# Reshaping a nanobody against a DUF1492 protein

The target was a DUF1492 domain-containing protein from Eubacteriales, and the sequence used may represent one domain of it. The site was a largely helical surface that brought together residues from the beginning, middle and end of the chain, mixing hydrophobic side chains with charged and polar ones.

Target sequence: MADLSPAEILLDSLVPAQRLIKRLQDILKAPVPYVGIDLSQPTKAKIAAFQDNIQSRIDELTAQREKIVGLVKLIPDTTARTVIELRYGLTGSGCQKVPWLDMEELMNYGRHSIFRYHRKGVDQLNQILENGS

Starting nanobody, 120 residues: QVQLQESGGGLVQPGGSLRLSCAASGSLGSFVSMGWYRQTPGNQRELVATIILLGITKYADSLKGRFTISRENAENTVYLQMNSLKPEDTAIYYCKYLSLDSSGTLNAYWGQGTQVTVSS

Predicted complex (target, then binder):
Amino acid sequence: MADLSPAEILLDSLVPAQRLIKRLQDILKAPVPYVGIDLSQPTKAKIAAFQDNIQSRIDELTAQREKIVGLVKLIPDTTARTVIELRYGLTGSGCQKVPWLDMEELMNYGRHSIFRYHRKGVDQLNQILENGS
Amino acid sequence: QVQLQESGGGLVQPGGSLRLSCAASGSLGSFVSMGWYRQTPGNQRELVATIILLGITKYADSLKGRFTISRENAENTVYLQMNSLKPEDTAIYYCKYLSLDSSGTLNAYWGQGTQVTVSS
């Protein structure tokens, strides 16, 4: 397919969003260089505003990702739902897709069946996005 | 409970333009999609255009390039700009709002419809 369907776009956003969440969390953990600086009230306020902006972005990304996960849970076919959940890392860290070869081993299916159930899951998710069920 | 208020319909000559708007209010839940469907007598409602999570837009293939859907940032309002209108665009246009509630249930809400008539 030359063009991605809405479900494919949402699913493809999951891993990049989780990676960005992790990077932003790492930024908040980094020490703020305080030593040897005469800290005025505006400088402290600017640091706090920066950290609040980072936290707000983490919260937004997390909430959006959780919406997509909630929609995936509504996929009716249990096998198709499982393939989607595994493929996009929802059963682990979420920072990397599970490779197709690993999917075959985890589910004890051939590649053809894995791709078939992945397609079915995508189609069912597209129907949910359009029809609401 | 969600209420949808539609406006912007009416009578227009072929080649003309209309802009529909739909505002959602009430207990909105978590936004999933919002958009427009249309219906002619004796037929099922058909998709016109919708905005989905992440700002993804989808249009019916038959409308290529004539209609544009947009959504106000942080607003619960969508607009449908309809250009180069044709008599076959005559229909009742319905706003639809789809949301995910805290129980994980999808809820679809429909407006009352607004008539669009393109006279030839």
């Amino acid at each position: 397919m030359a063009d991605l369907s809405p479900a494919e776009i949402l699913l493809d956003s999951l891993v990049p969003a989780q990676r960005l969440i992790k990077r932003l969390q790492d930024i908040l953990k980094a020490p703020v260089p305080y030593v040897g600086i005469d800290l005025s009230q505006p400088t402290k306020a600017k640091i706090a505003a920066f950290q609040d902006n980072i936290q707000s972005r983490i919260d937004e990304l997390t909430a959006q990702r959780e919406k997509i996960v909630g929609l995936v849970k509504l996929i009716p076919d249990t096998t198709a739902r499982t393939v989607i959940e595994l493929r996009y890392g929802l059963t682990g860290s979420g920072c990397q897709k599970v490779p197709w070869l690993d999917m075959e081993e985890l589910m004890n299916y051939g590649r053809h069946s894995i791709f078939r159930y992945h397609r079915k899951g995508v189609d069912q998710l597209n129907q949910i996005l359009e029809n609401g069920s | 409970q969600v209420q949808l208020q539609e406006s912007g319909g009416g009578l227009v000559q072929p080649g003309g333009s209309l802009r529909l708007s739909c505002a959602a209010s009430g207990s909105l839940g978590s936004f999933v999609s919002m958009g427009w469907y249309r219906q002619t007598p004796g037929n099922q409602r058909e998709l016109v255009a919708t905005i989905i999570l992440l700002g993804i837009t989808k249009y019916a293939d038959s409308l290529k390039g004539r209609f544009t859907i947009s959504r106000e940032n942080a607003e619960n309002t969508v607009y449908l700009q309809m250009n180069s209108l044709k008599p076959e665009d005559t229909a009742i246009y319905y706003c639809k709002y789809l949301s995910l509630d805290s129980s994980g249930t999808l809820n679809a809400y429909w407006g009352q419809g607004t008539q669009v008539t393109v006279s030839s």

Nothing was tested at the bench, so all structures and outcomes here are computed predictions. Numbering runs sequentially along each chain and follows no antibody scheme.

In the starting model, the binder's CDR2 loop lay against target P6, I9, L10, Q64 and K67, while CDR3 covered target L71, L74, I128 and L129. Each round made replacements in the parent, meaning the best design up to that point, and they were carried forward only if the variant outranked it.

## 1. I56L and L98F

The verdict on I56L with L98F was a large predicted loss. In the parent, binder I56 rested on target P6, I9 and L10, and binder L98 on target L129 and G132. The variant could not be placed reliably, leaving no new contacts to show which replacement was responsible.

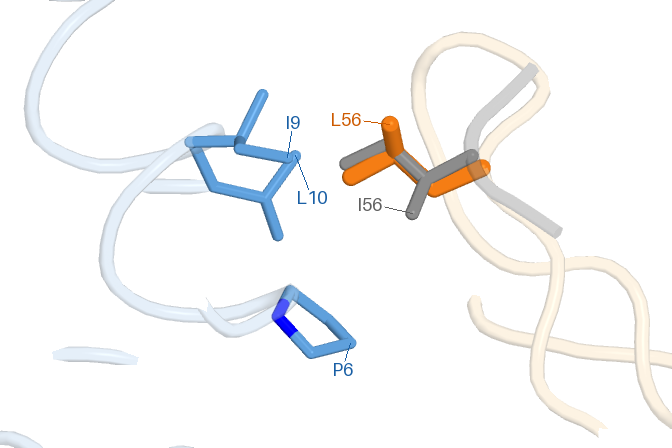
I56L beside target P6, I9 and L10, with the old side chain in gray, the new one in orange and target residues in blue. The close-ups each come from a single predicted structure, whose polar contacts are dashed; the text follows the consensus of the predictions, so the two can differ.

## 2. K58R and G104T

Once K58R and G104T were in the sequence, predicted affinity was lower. Arginine kept the lysine's salt bridge to target E130 and added packing against target P6, while binder position 104 only grazed target L74 either way. These contacts did not explain the decline.

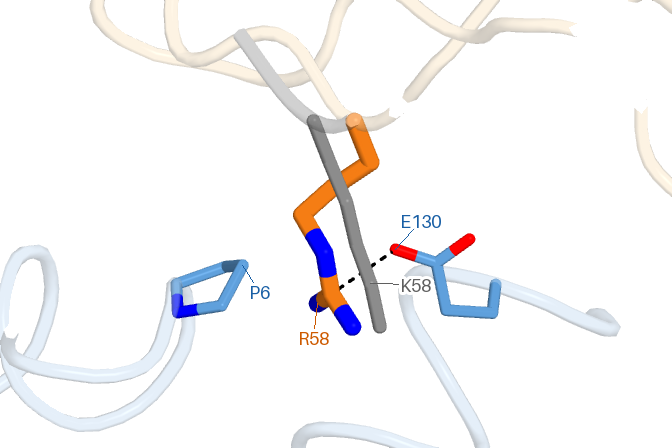
K58R with target P6 and E130.

## 3. S33M and I56Y

S33M and I56Y seemed to leave modelled affinity far lower. Binder S33 had just brushed target L129, and binder I56 had sat on target P6, I9 and L10. Both new side chains were larger, so crowding was plausible, but no dependable pose emerged to support that idea.

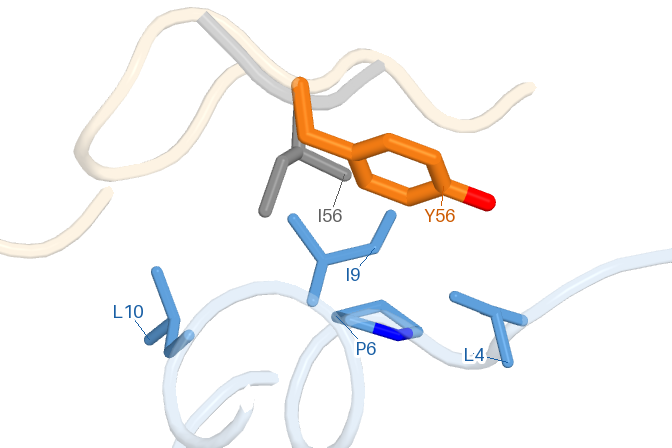
I56Y near target L4, P6, I9 and L10.

## 4. I52L and A108V

When I52L and A108V were introduced, binding was predicted to improve, and this variant became the parent. In CDR2, I52 had touched target P6 and L129, whereas L52 lay against target P6, I9 and L10. In CDR3, V108 reached target N131, where alanine had made no consistent contact.

The neighbours adjusted too. Binder L53 and L54 traded target L10 for I68, the L54 backbone gained a hydrogen bond to target Q64, and binder Y37 lost its bond to the target E130 backbone. Leucine branches farther from the backbone than isoleucine, which may have seated CDR2 better, although neither replacement was tested alone.

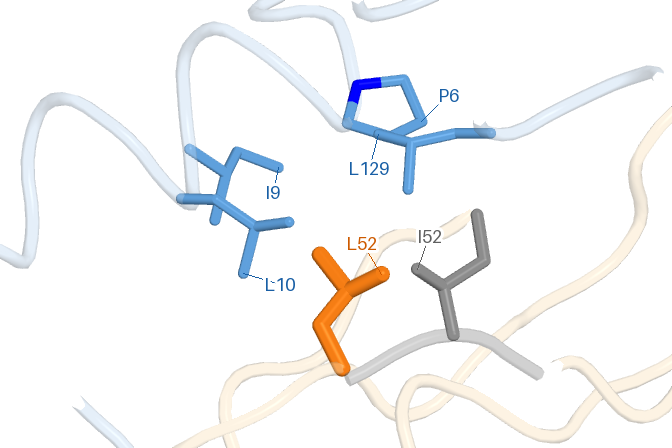
I52L among target P6, I9, L10 and L129.

## 5. T57I and K58A

With T57I and K58A, computed affinity fell. Binder position 57 made no lasting target contact before or after. Binder K58, however, had formed a salt bridge with target D3 in the new parent, along with a hydrogen bond to the target L4 backbone and packing against P6 and I9. Alanine kept only a faint touch on target I9, suggesting that the lost reach was costly.

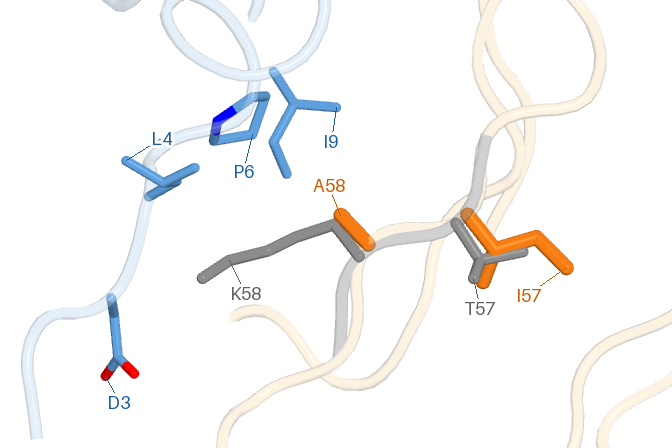
K58A and T57I with target D3, L4, P6 and I9.

## 6. S30G, L98V and L106F

The variant carrying S30G, L98V and L106F looked like a much worse binder than the parent in the prediction. Glycine removed the serine hydroxyl at a position that had hydrogen-bonded to target K67. Valine shortened the side chain facing target L129, and phenylalanine put a rigid ring where leucine had fitted among target L71, I128, L129 and G132. Without a trustworthy pose, these possible costs could not be separated.

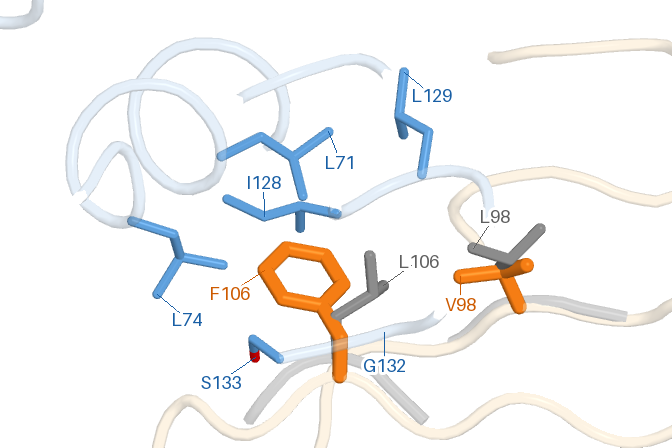
L106F and L98V, overlaid on the parent's pose, near target L71, I128, L129 and G132.

## 7. L53F, G55A and L100Y

For L53F, G55A and L100Y, the computed verdict was a heavy loss. Binder L53 had leaned on target K67 and I68, binder G55 had skimmed target Q64, and binder L100 had covered target L71. All three replacements added bulk, perhaps more than the surface could accept, but the variant's placement was too uncertain to tell.

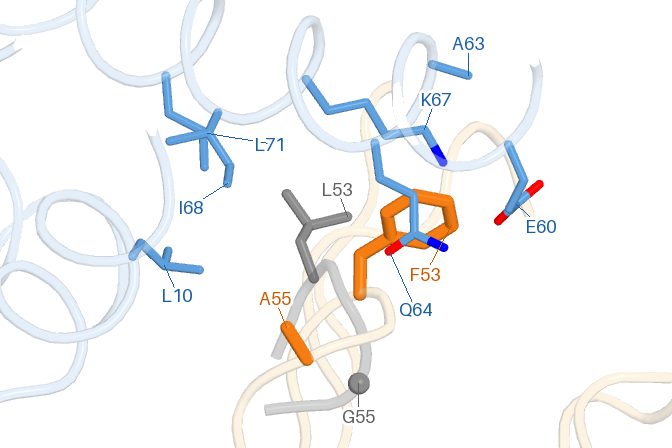
L53F and G55A, overlaid on the parent's pose, near target Q64, K67 and I68.

## 8. L98K

Once L98K was in place, expected affinity was far lower. The leucine's packing against target L129 gave way to hydrogen bonds from lysine to the backbone of target I128 and N131. The pose shifted, and binder S30 and F31 lost their hydrogen bonds to target K67. The new polar bonds apparently did not repay the cost of putting a charge at a hydrophobic contact.

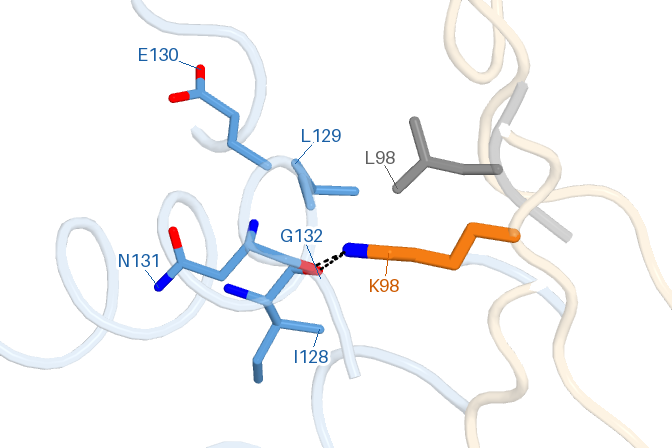
L98K beside target I128, L129 and N131.

## 9. K58R and G104M

K58R and G104M appeared to leave predicted affinity much lower. Arginine paired with target E130, giving up the lysine's links to target D3, L4 and I9. Methionine reached target G70, where glycine had only grazed target L74. Meanwhile, binder L52 lost target I9 and L10, and binder L53 lost target I68. Undoing that CDR2 packing may have outweighed the new contacts.

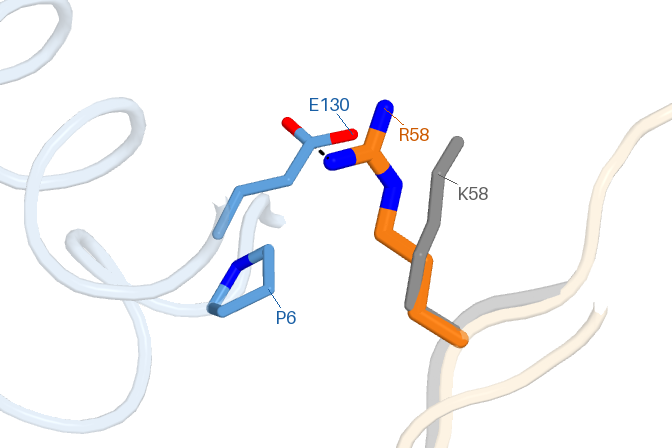
K58R with target P6 and E130, the parent overlaid on the variant's pose.

## 10. S30Y, I56M and G104F

When S30Y, I56M and G104F entered the binder, binding was predicted to weaken sharply. The replacements affected a hydrogen bond to target K67, packing against target I9 and a marginal contact with target L74, respectively. No reliable complex was obtained, so the cause stayed unresolved.

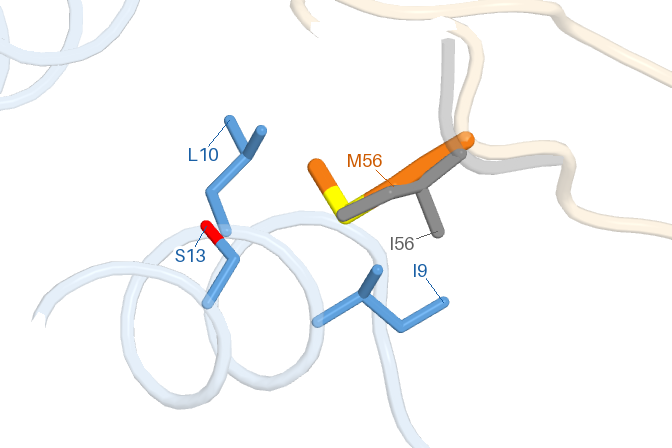
I56M, overlaid on the parent's pose, near target I9, L10 and S13.

## 11. K58Y, L98W and L100N

With K58Y, L98W and L100N, modelled affinity fell steeply. Tyrosine removed the charge that had paired with target D3, tryptophan greatly enlarged the side chain facing target L129, and asparagine put a polar group where leucine had met target L71. The variant had no convincing pose, and no single replacement could be blamed.

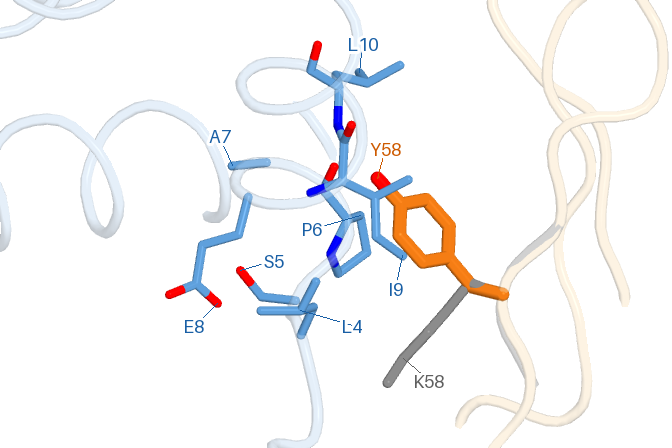
K58Y, overlaid on the parent's pose, near target L4, S5, P6 and I9.

## 12. V108P

In the model, V108P looked like a far worse binder than the parent. Valine had rested against target N131, while proline scarcely reached target G132. Binder S30 and F31 also lost their bonds to target K67, and binder L52 exchanged target I9 for L129. Proline restricts the backbone and lacks an amide hydrogen, which may explain why the disturbance spread beyond CDR3.

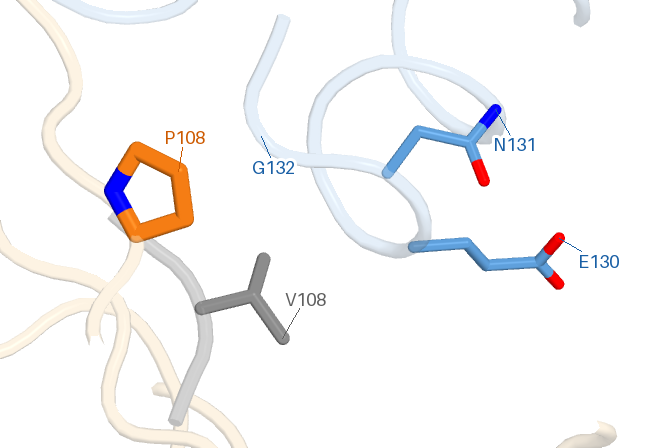
V108P near target E130, N131 and G132.

## 13. L52V

The verdict on L52V was a large predicted loss. Leucine had spanned target P6, I9 and L10, but valine, one carbon smaller, only brushed target P6 and L129. Although new hydrogen bonds formed elsewhere, binder L53 lost target I68 and binder L54 lost its backbone bond to target Q64. This single replacement suggested that leucine's reach helped hold CDR2 in position.

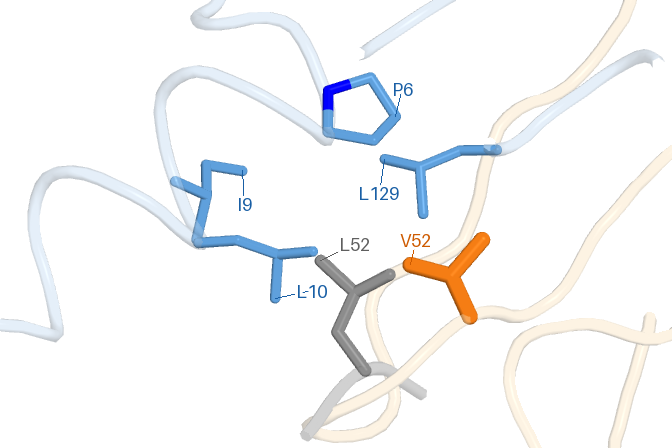
L52V among target P6, I9, L10 and L129.

## 14. L53Y

Once L53Y was in the sequence, computed affinity was far lower. Leucine had nestled against target K67 and I68, and the tyrosine variant could not be positioned with confidence. Together with the phenylalanine in round 7, this hinted that an aromatic ring fitted poorly against this helix.

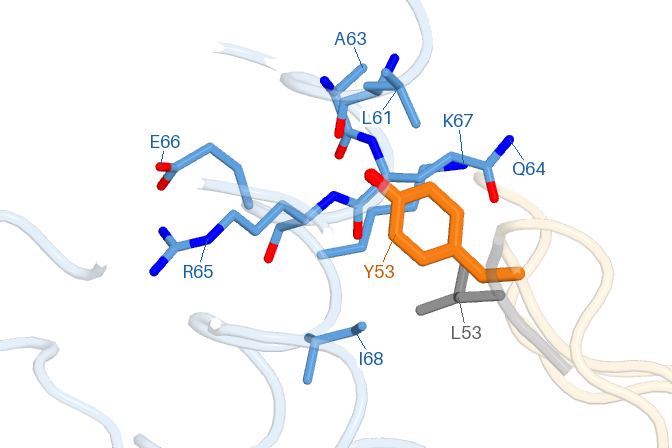
L53Y, overlaid on the parent's pose, near target Q64, K67 and I68.

## 15. L106Y

L106Y seemed to leave expected affinity much lower. Tyrosine kept the contacts with target L71 and G132 and the hydrogen bonds to target S133. It added packing against target L74 and S133 but lost I128 and L129. The branched leucine probably suited those two hydrophobic residues better than a flat ring with a polar tip did.

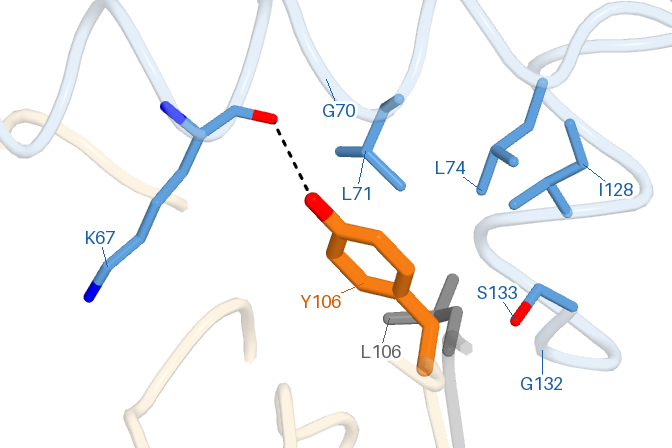
L106Y among target L71, L74, I128, G132 and S133.

## 16. K58Y, G104H and T105I

When K58Y, G104H and T105I were introduced, predicted binding improved, and all three passed into the new parent. Binder Y58 lay against target S5, P6 and I9, giving up the lysine's polar links, while binder K64 took over the salt bridge to target D3. Binder L52 lost target I9, and binder L106 lost target L129.

Binder positions 104 and 105 still only skimmed target L74 and S133. That made the tyrosine, whose ring can pack well against proline, the likeliest contributor, though it was never isolated. Its presence here also suggested that the loss in round 11 owed more to L98W or L100N.

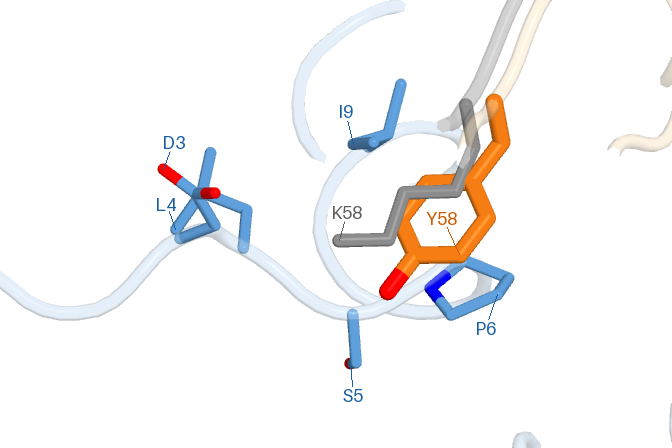
K58Y with target D3, L4, S5, P6 and I9.

## 17. I56L

With I56L, predicted affinity rose, and the replacement was kept. Leucine touched target I9 just as isoleucine had, while binder L52 regained target I9 and binder V32 lost target L71. The different branching may have let two CDR2 leucines share the same patch. I56L had also been part of the large loss in round 1, which now pointed toward L98F, although the parent had changed in between.

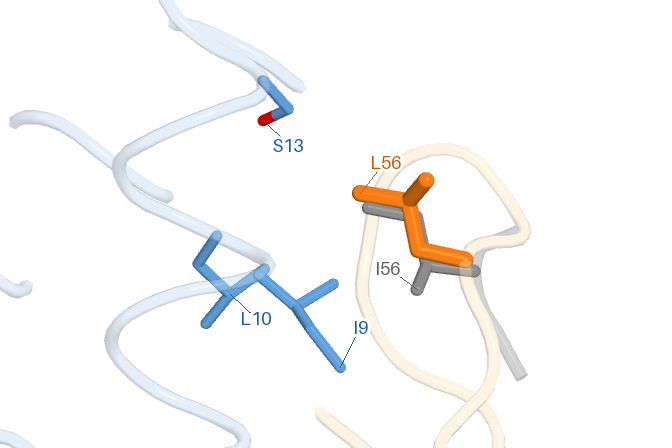
I56L beside target I9, L10 and S13.

## The resulting design

The best design came from round 17 and carried I52L, I56L, K58Y, G104H, T105I and A108V. It ranked far above the starting nanobody, with a confidently predicted interface.

Final sequence: QVQLQESGGGLVQPGGSLRLSCAASGSLGSFVSMGWYRQTPGNQRELVATILLLGLTYYADSLKGRFTISRENAENTVYLQMNSLKPEDTAIYYCKYLSLDSSHILNVYWGQGTQVTVSS

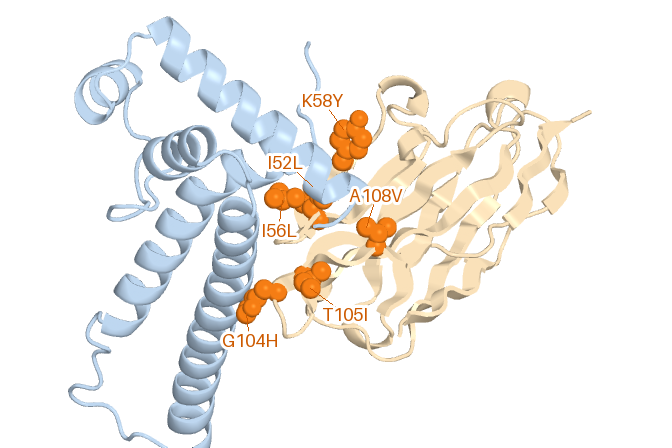
The whole final complex, with the target in pale blue, the binder in pale orange and side chains that differ from the start as orange spheres.

## What this target wants from a binder

The predictions favored a leucine-rich CDR2, with binder L52 and L56 on the target patch of P6, I9 and L10, and binder L53 and L54 against target Q64, K67 and I68. Binder position 58 appeared to need reach toward the target's N terminus. Lysine supplied it and the best design used tyrosine, while variants with alanine or arginine fared worse.

In CDR3, the models favored aliphatic side chains: binder L98 on target L129, binder L106 against target L71 and I128, and binder V108 on target N131. Polar contacts completed the interface, linking binder S30 and the F31 backbone to target K67, binder Y37 and K96 to target E130, and the binder L106 backbone to target S133.

The clearest things to avoid in the binder, each tested alone, were a shorter side chain at 52, tyrosine at 53 or 106, lysine at 98 and proline at 108. Variants with aromatic rings at 56 or 98 also did poorly, though always alongside other replacements. At the leucine contacts, the predictions favored a close match in shape over added bulk.